A surface that mixes aromatic rings with charged side chains poses a chemical problem. Covering the rings sheds water favorably, but covering a charge is costly unless it finds a polar partner. A nanobody faces that mixture on this target, an MmcQ/YjbR family DNA-binding protein.

Target sequence: MKNRKEVIDYCMTFKDVYEDYPFHDENWTIMRCKDNKKIFACIFLRGDDIWVNIKASPEWIDFWRNAWSSVIPAYHMNKNHWNSLILNGVIPEQDIKRMIAESYDLVKPKGKQKSKRVTENR

Starting nanobody: QVQLVESGGGLVQPGRSLRLSCAASGYSISTEILAWYRQAPGKQRELVASILSPDITNYADSVKGRFTISRDNGKNTVYLQMNSLKPEDTAVYYCNVVYKNYWGQGTQVTVSS

Predicted starting complex, target first:
């Protein structure tokens, strides 16, 4: 996963999400949840690489930074809650997807959770 | 039909060691991130250790240097080696497939004189 389109396509597999372009240029694609309008991914070109800012939990934010050299404290976002992913081939695609999905899960509307342990066991 | 079954807990004296095992069935854990959590009575569940590969692990500060997480993908099993046990390590220990919300029933570890 290396280009903007691939990242957007993966983000669009989540329920009730949309692209937002809050700046006049097209460099910053902001992925939001429809119901609460919260950001779960920021996609932008910096240098020769696509960067993705994602939210990470306090339990996992340093795990990912230690796992991959291309996972660093976020550019232009709160470094205590956000990581930047540099999509230069260092981070395995599976781990890029894991981090994006965690960010979505952290910011999605609170009235419905991904957990199926108790209430929606099918 | 995914099951995670923890074992190896028990009552031990301070300073002793235990090795916890978590065997998975109905699901291959070979590419997953695995974690051990613990929960003491009246406290929130806390992350103890996590593993992606032998070179990519993380530990809570309270257990670093004493506990070691490892995995055997051929046995579909994750382990927690717990050395130099302290009374504050007393808890129910759970294994977890991270991001899949698969949890075992837990195994009790009690460290008491």

Every structure and binding outcome here comes from computation, not experiment. Numbering is sequential along each chain, not an antibody scheme, and CDR1 to CDR3 are the nanobody's binding loops. Each mutant is built on and compared with the template, the best design so far. The starting nanobody has no reliably modelled position on the target.

## Two phenylalanines

What do V98F and Y99F do in CDR3? The modelled interaction gets stronger, and this mutant becomes the template. Binder F98 lies against the target's W60, W64, R98 and E102, while binder F99 meets target A101, E102 and D105. A ring plausibly reaches the tryptophans better than valine does, though either edit could be responsible.

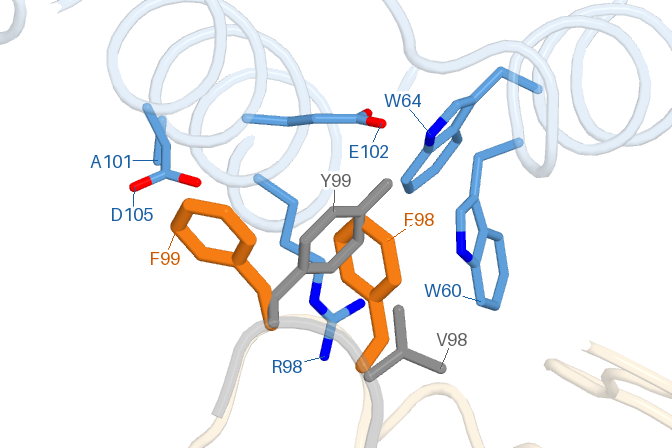
V98F and Y99F near target W60, W64, R98, A101, E102 and D105, with old side chains gray, new ones orange and target residues blue. Here and below, any dashes link polar atoms that lie close in one sampled model; the text follows the consensus of the predictions, so the two can differ.

## A longer polar side chain

How does S50Q fare in CDR2? Predicted binding is about the same, so the template stays. Glutamine keeps serine's contacts with target W60 and F63 and adds a hydrogen bond to the target's E59 backbone. However, the pose shifts and binder L47 leaves target W60, perhaps cancelling the gain.

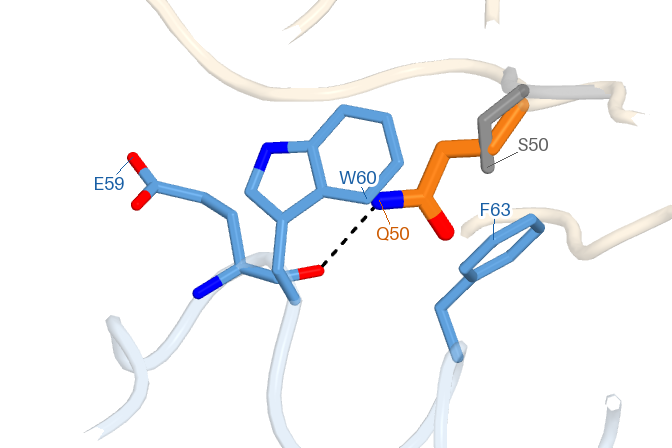
S50Q beside target E59, W60 and F63.

## Methionine and isoleucine

What follows from I33M in CDR1 with F98I in CDR3? The mutant is a far poorer predicted binder and cannot be placed reliably. In the template, binder I33 touches target W60, F63, W64 and R98, largely sharing its partners with binder F98. Both edits preserve hydrophobicity, which suggests that shape matters too.

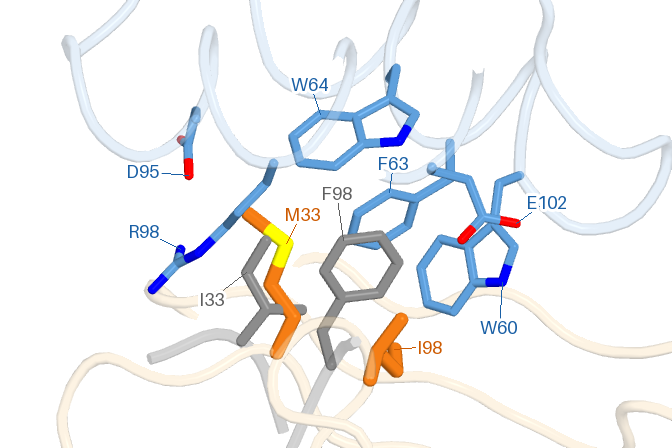
I33M and F98I near target W60, F63, W64 and R98.

## A flexible chain

What about F98M alone? Predicted binding is much weaker, with no dependable pose. Methionine is sizeable and hydrophobic, but probably lacks the flat, rigid face that phenylalanine offers target W60 and W64.

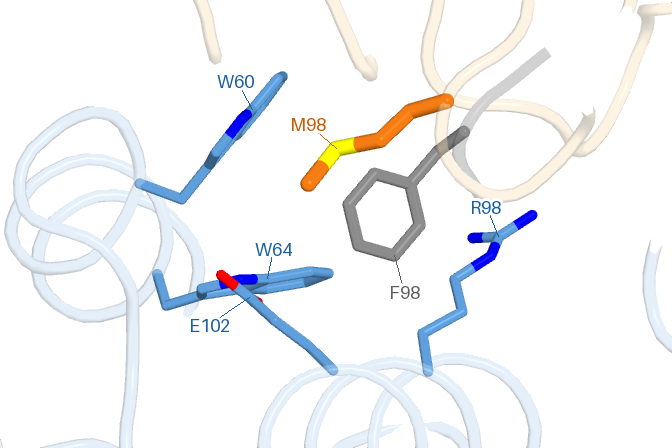
F98M near target W60, W64, R98 and E102.

## A larger ring

And F98W? Predicted binding is essentially unchanged, and the template keeps phenylalanine. Tryptophan meets the same target residues, W60, W64, R98 and E102. Set beside methionine, this suggests that the ring matters and extra size adds little.

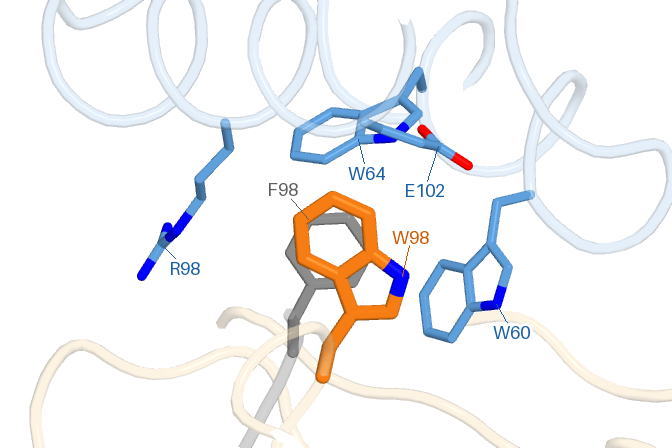
F98W near target W60, W64, R98 and E102.

## An amide and a ring

What happens with E32Q in CDR1 and S50F in CDR2? The pair is computed to be strongly unfavorable, leaving the pose uncertain. Glutamine removes the charge behind binder E32's salt bridge to target R98. Phenylalanine may crowd target W60 and F63, where serine fits. Either could explain the loss.

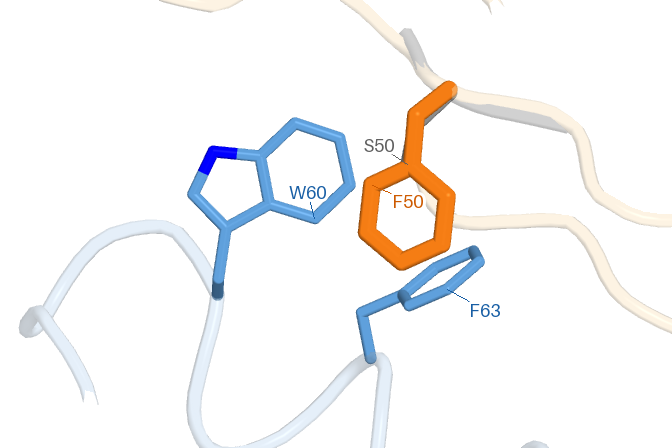
S50F laid onto the template's pose, beside target W60 and F63.

## Two valines

How do I33V and F98V compare? The modelled interaction gets far weaker, and no convincing complex emerges. Both edits shrink side chains that cover target W60, W64 and R98, probably leaving gaps. Position 98 also returns to the valine of the starting nanobody.

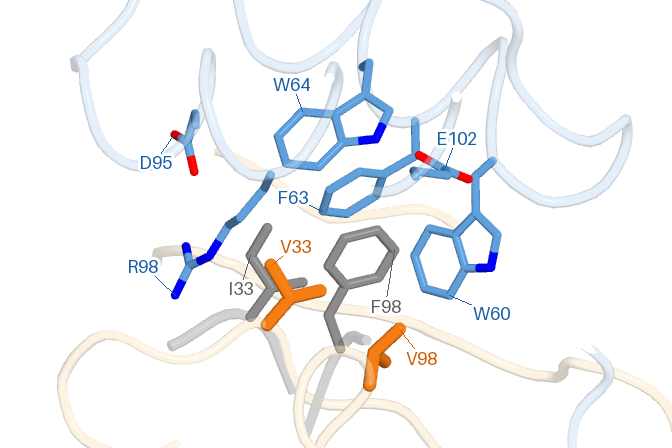
I33V and F98V near target W60, F63, W64 and R98.

## An added acid

What does N101D do in CDR3? Predicted binding holds level, and the edit is not kept. Asparagine touches and hydrogen-bonds to target E120, whereas aspartate bonds to target T119. Trading one polar partner for another in the target's tail seems to matter little.

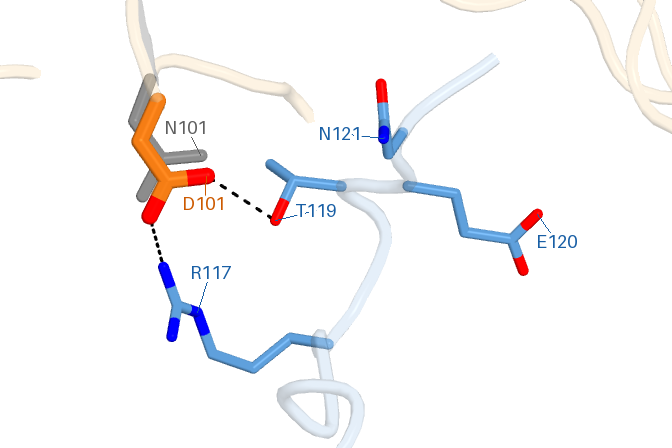
N101D near target R117, T119, E120 and N121.

## Arginine and leucine

What comes of N58R in CDR2 with F99L in CDR3? This mutant is a better predicted binder and becomes the template. Arginine keeps asparagine's contact with target F63 and adds a salt bridge to target D62. Leucine retains target A101 and E102, exchanging D105 for R98. Binder L47 also gains a backbone hydrogen bond to target E59. The charge pairing may help, but neither edit is tested alone.

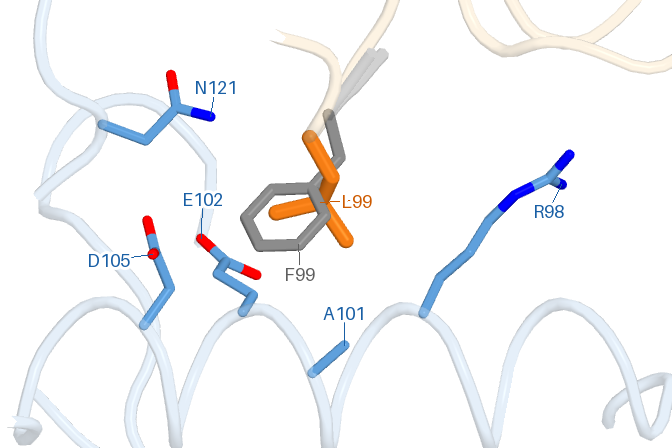
F99L near target R98, A101, E102 and D105.

## A charge in CDR3

How does F98R fare? Predicted binding is much weaker, and the pose becomes unreliable. Phenylalanine in this template contacts target W60, W64 and E102. Arginine could in principle pair with that glutamate, but burying its charge and losing the ring probably cost more.

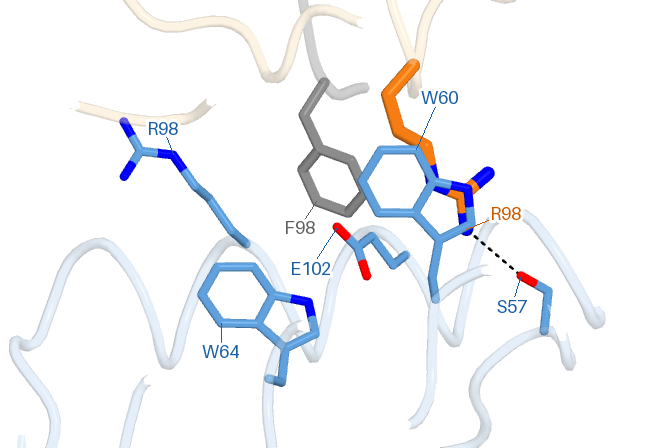
F98R near target W60, W64, R98 and E102.

## Removing a side chain

What does T31G change in CDR1? The modelled interaction is about as strong as before, so threonine stays. Both residues hydrogen-bond to target R98 through their own backbone, which likely makes the side chain dispensable.

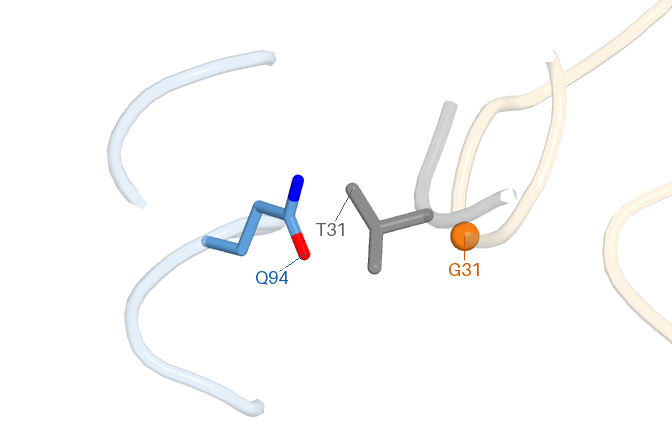
T31G beside target Q94.

## Leucine and isoleucine

What about L52I in CDR2 with F98L in CDR3? The result is a far poorer predicted binder with no trustworthy placement. Moving the branch point of binder L52 could disturb its contact with target W68. Losing the ring that faces target W60 and W64 may be enough, however, given the earlier single edits there.

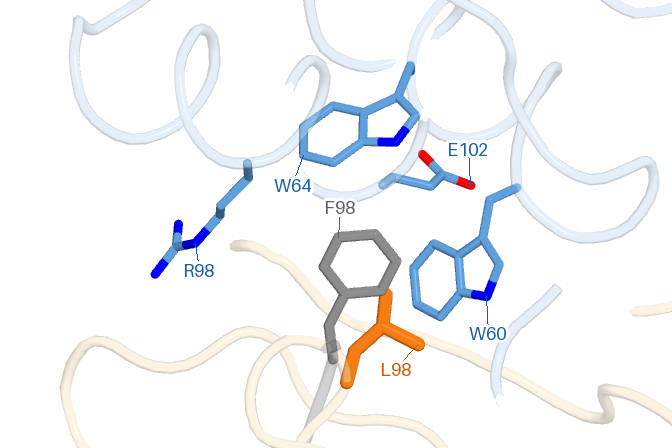
F98L laid onto the template's pose, near target W60, W64, R98 and E102.

## An isomer and a charge

How do I33L in CDR1 and S50R in CDR2 perform? Predicted binding is weaker. Leucine keeps target F63, W64 and R98, and arginine keeps target F63 while forming a salt bridge to E102, but both lose target W60. Hydrogen bonds from binder Y37 to target W60 and binder L47 to target E59 also vanish. The new salt bridge apparently cannot repay these losses.

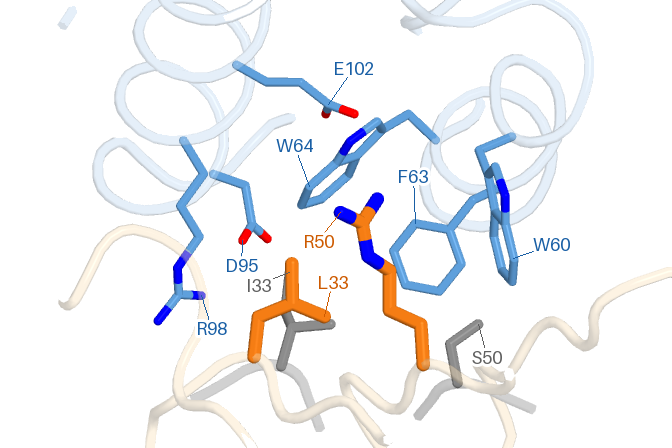
I33L and S50R near target W60, F63, W64, R98 and E102.

## Tryptophan and leucine

What follows from I33W in CDR1 and I51L in CDR2? Together they are computed to be highly unfavorable, with no credible pose. Binder I51 only grazes target F63, while binder I33 nestles among target W60, F63, W64 and R98. Crowding by tryptophan is therefore the likelier cause, although the edits are not separated.

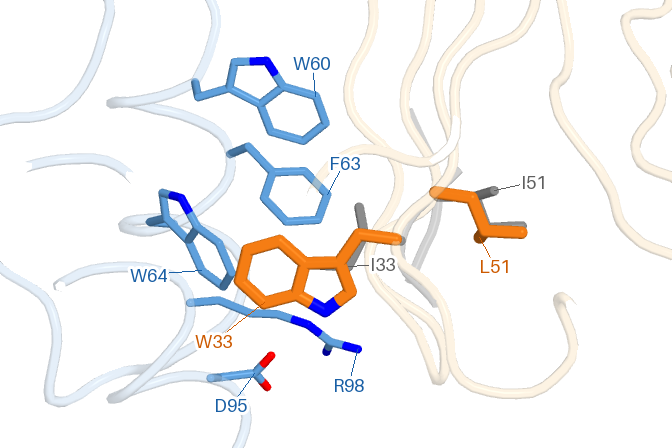
I33W and I51L laid onto the template's pose, near target W60, F63, W64 and R98.

## A small hydroxyl

What does A35S do in CDR1? The modelled interaction gets stronger, and this mutant is the new template. Alanine rests against target W60, whereas serine only brushes it. Binder Y37, in the framework, moves its hydrogen bond from target W60 to E59, and binder R58 bonds to the target's E59 backbone. Binder L47 loses both its contact with target W60 and its bond to E59. The benefit seems to come from this rearrangement around serine.

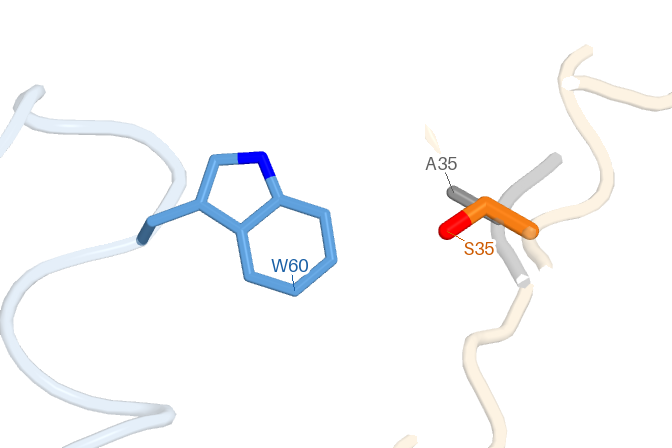
A35S beside target W60.

## Glycine and threonine

What happens with T31G and S35T, both in CDR1? The mutant is a poorer predicted binder. Glycine keeps the backbone bond to target R98. Threonine presses more closely on target W60, which binder L47 also regains, but binder Y37 loses target E59 and binder L52 loses target W68. Since T31G alone is neutral on the previous template, threonine's extra methyl group is the likelier cause.

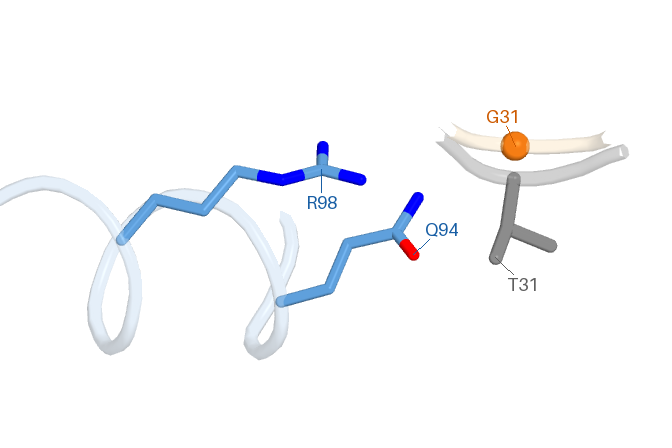
T31G near target Q94 and R98.

## Isoleucine and asparagine

How do T31I in CDR1 and S50N in CDR2 fare? Predicted binding is far weaker. Isoleucine preserves the backbone bond to target R98, and asparagine leans on target W60 and F63, which serine now only skims. Binder L99 gains target R98, but binder Y37 loses close contact with target E59, and binder R58 loses target W60 and its bond to the E59 backbone. These shifts do not clearly account for so large a drop.

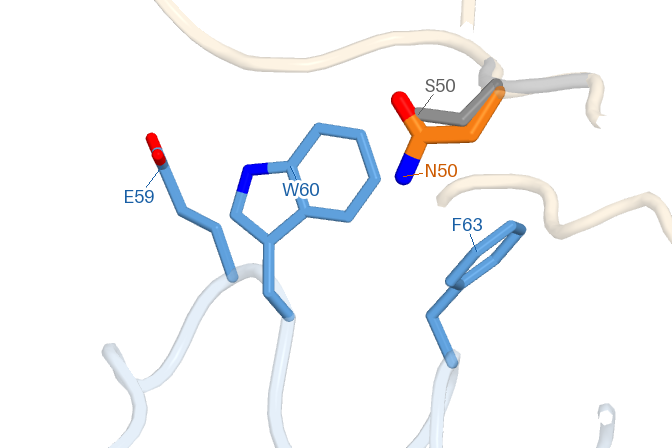
S50N near target E59, W60 and F63, with the template laid onto the mutant's pose.

## What the predictions favor

The best design overall is the A35S mutant, which differs from the start by A35S, N58R, V98F and Y99L. It is a far better predicted binder than the start, with moderate confidence in its modelled interface.

Final nanobody: QVQLVESGGGLVQPGRSLRLSCAASGYSISTEILSWYRQAPGKQRELVASILSPDITRYADSVKGRFTISRDNGKNTVYLQMNSLKPEDTAVYYCNVFLKNYWGQGTQVTVSS

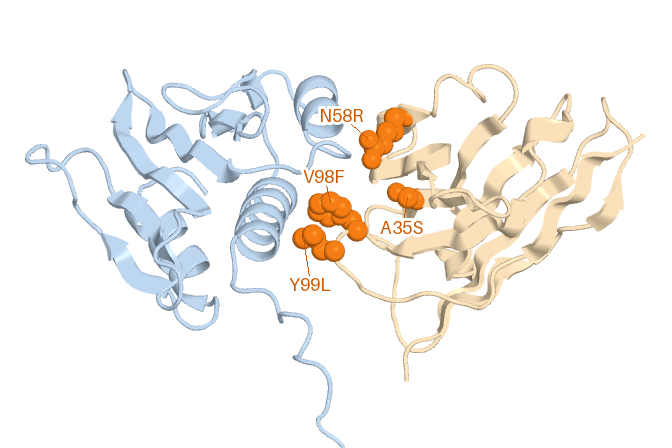
The final complex, with the target pale blue, the binder pale orange and side chains that differ from the start as orange spheres.

The predictions favor close hydrophobic cover over the target's W60, F63 and W64. Binder position 98 wants an aromatic ring, phenylalanine or tryptophan, and does badly with methionine or arginine. Isoleucine is the safest choice at binder position 33, although every alternative comes paired with another edit. Binder L52 and I56 extend the cover to target W68, and binder L99 meets target A101 and E102.

Around that core, the models favor polar partners: binder Y37 and R58 for target E59, and the backbone of binder position 31 for target R98. Small serines suit binder positions 35 and 50, with glutamine tolerated at 50. Avoid removing the ring at binder position 98, adding bulk at 33 or 35, or accepting a new salt bridge at the expense of contact with target W60.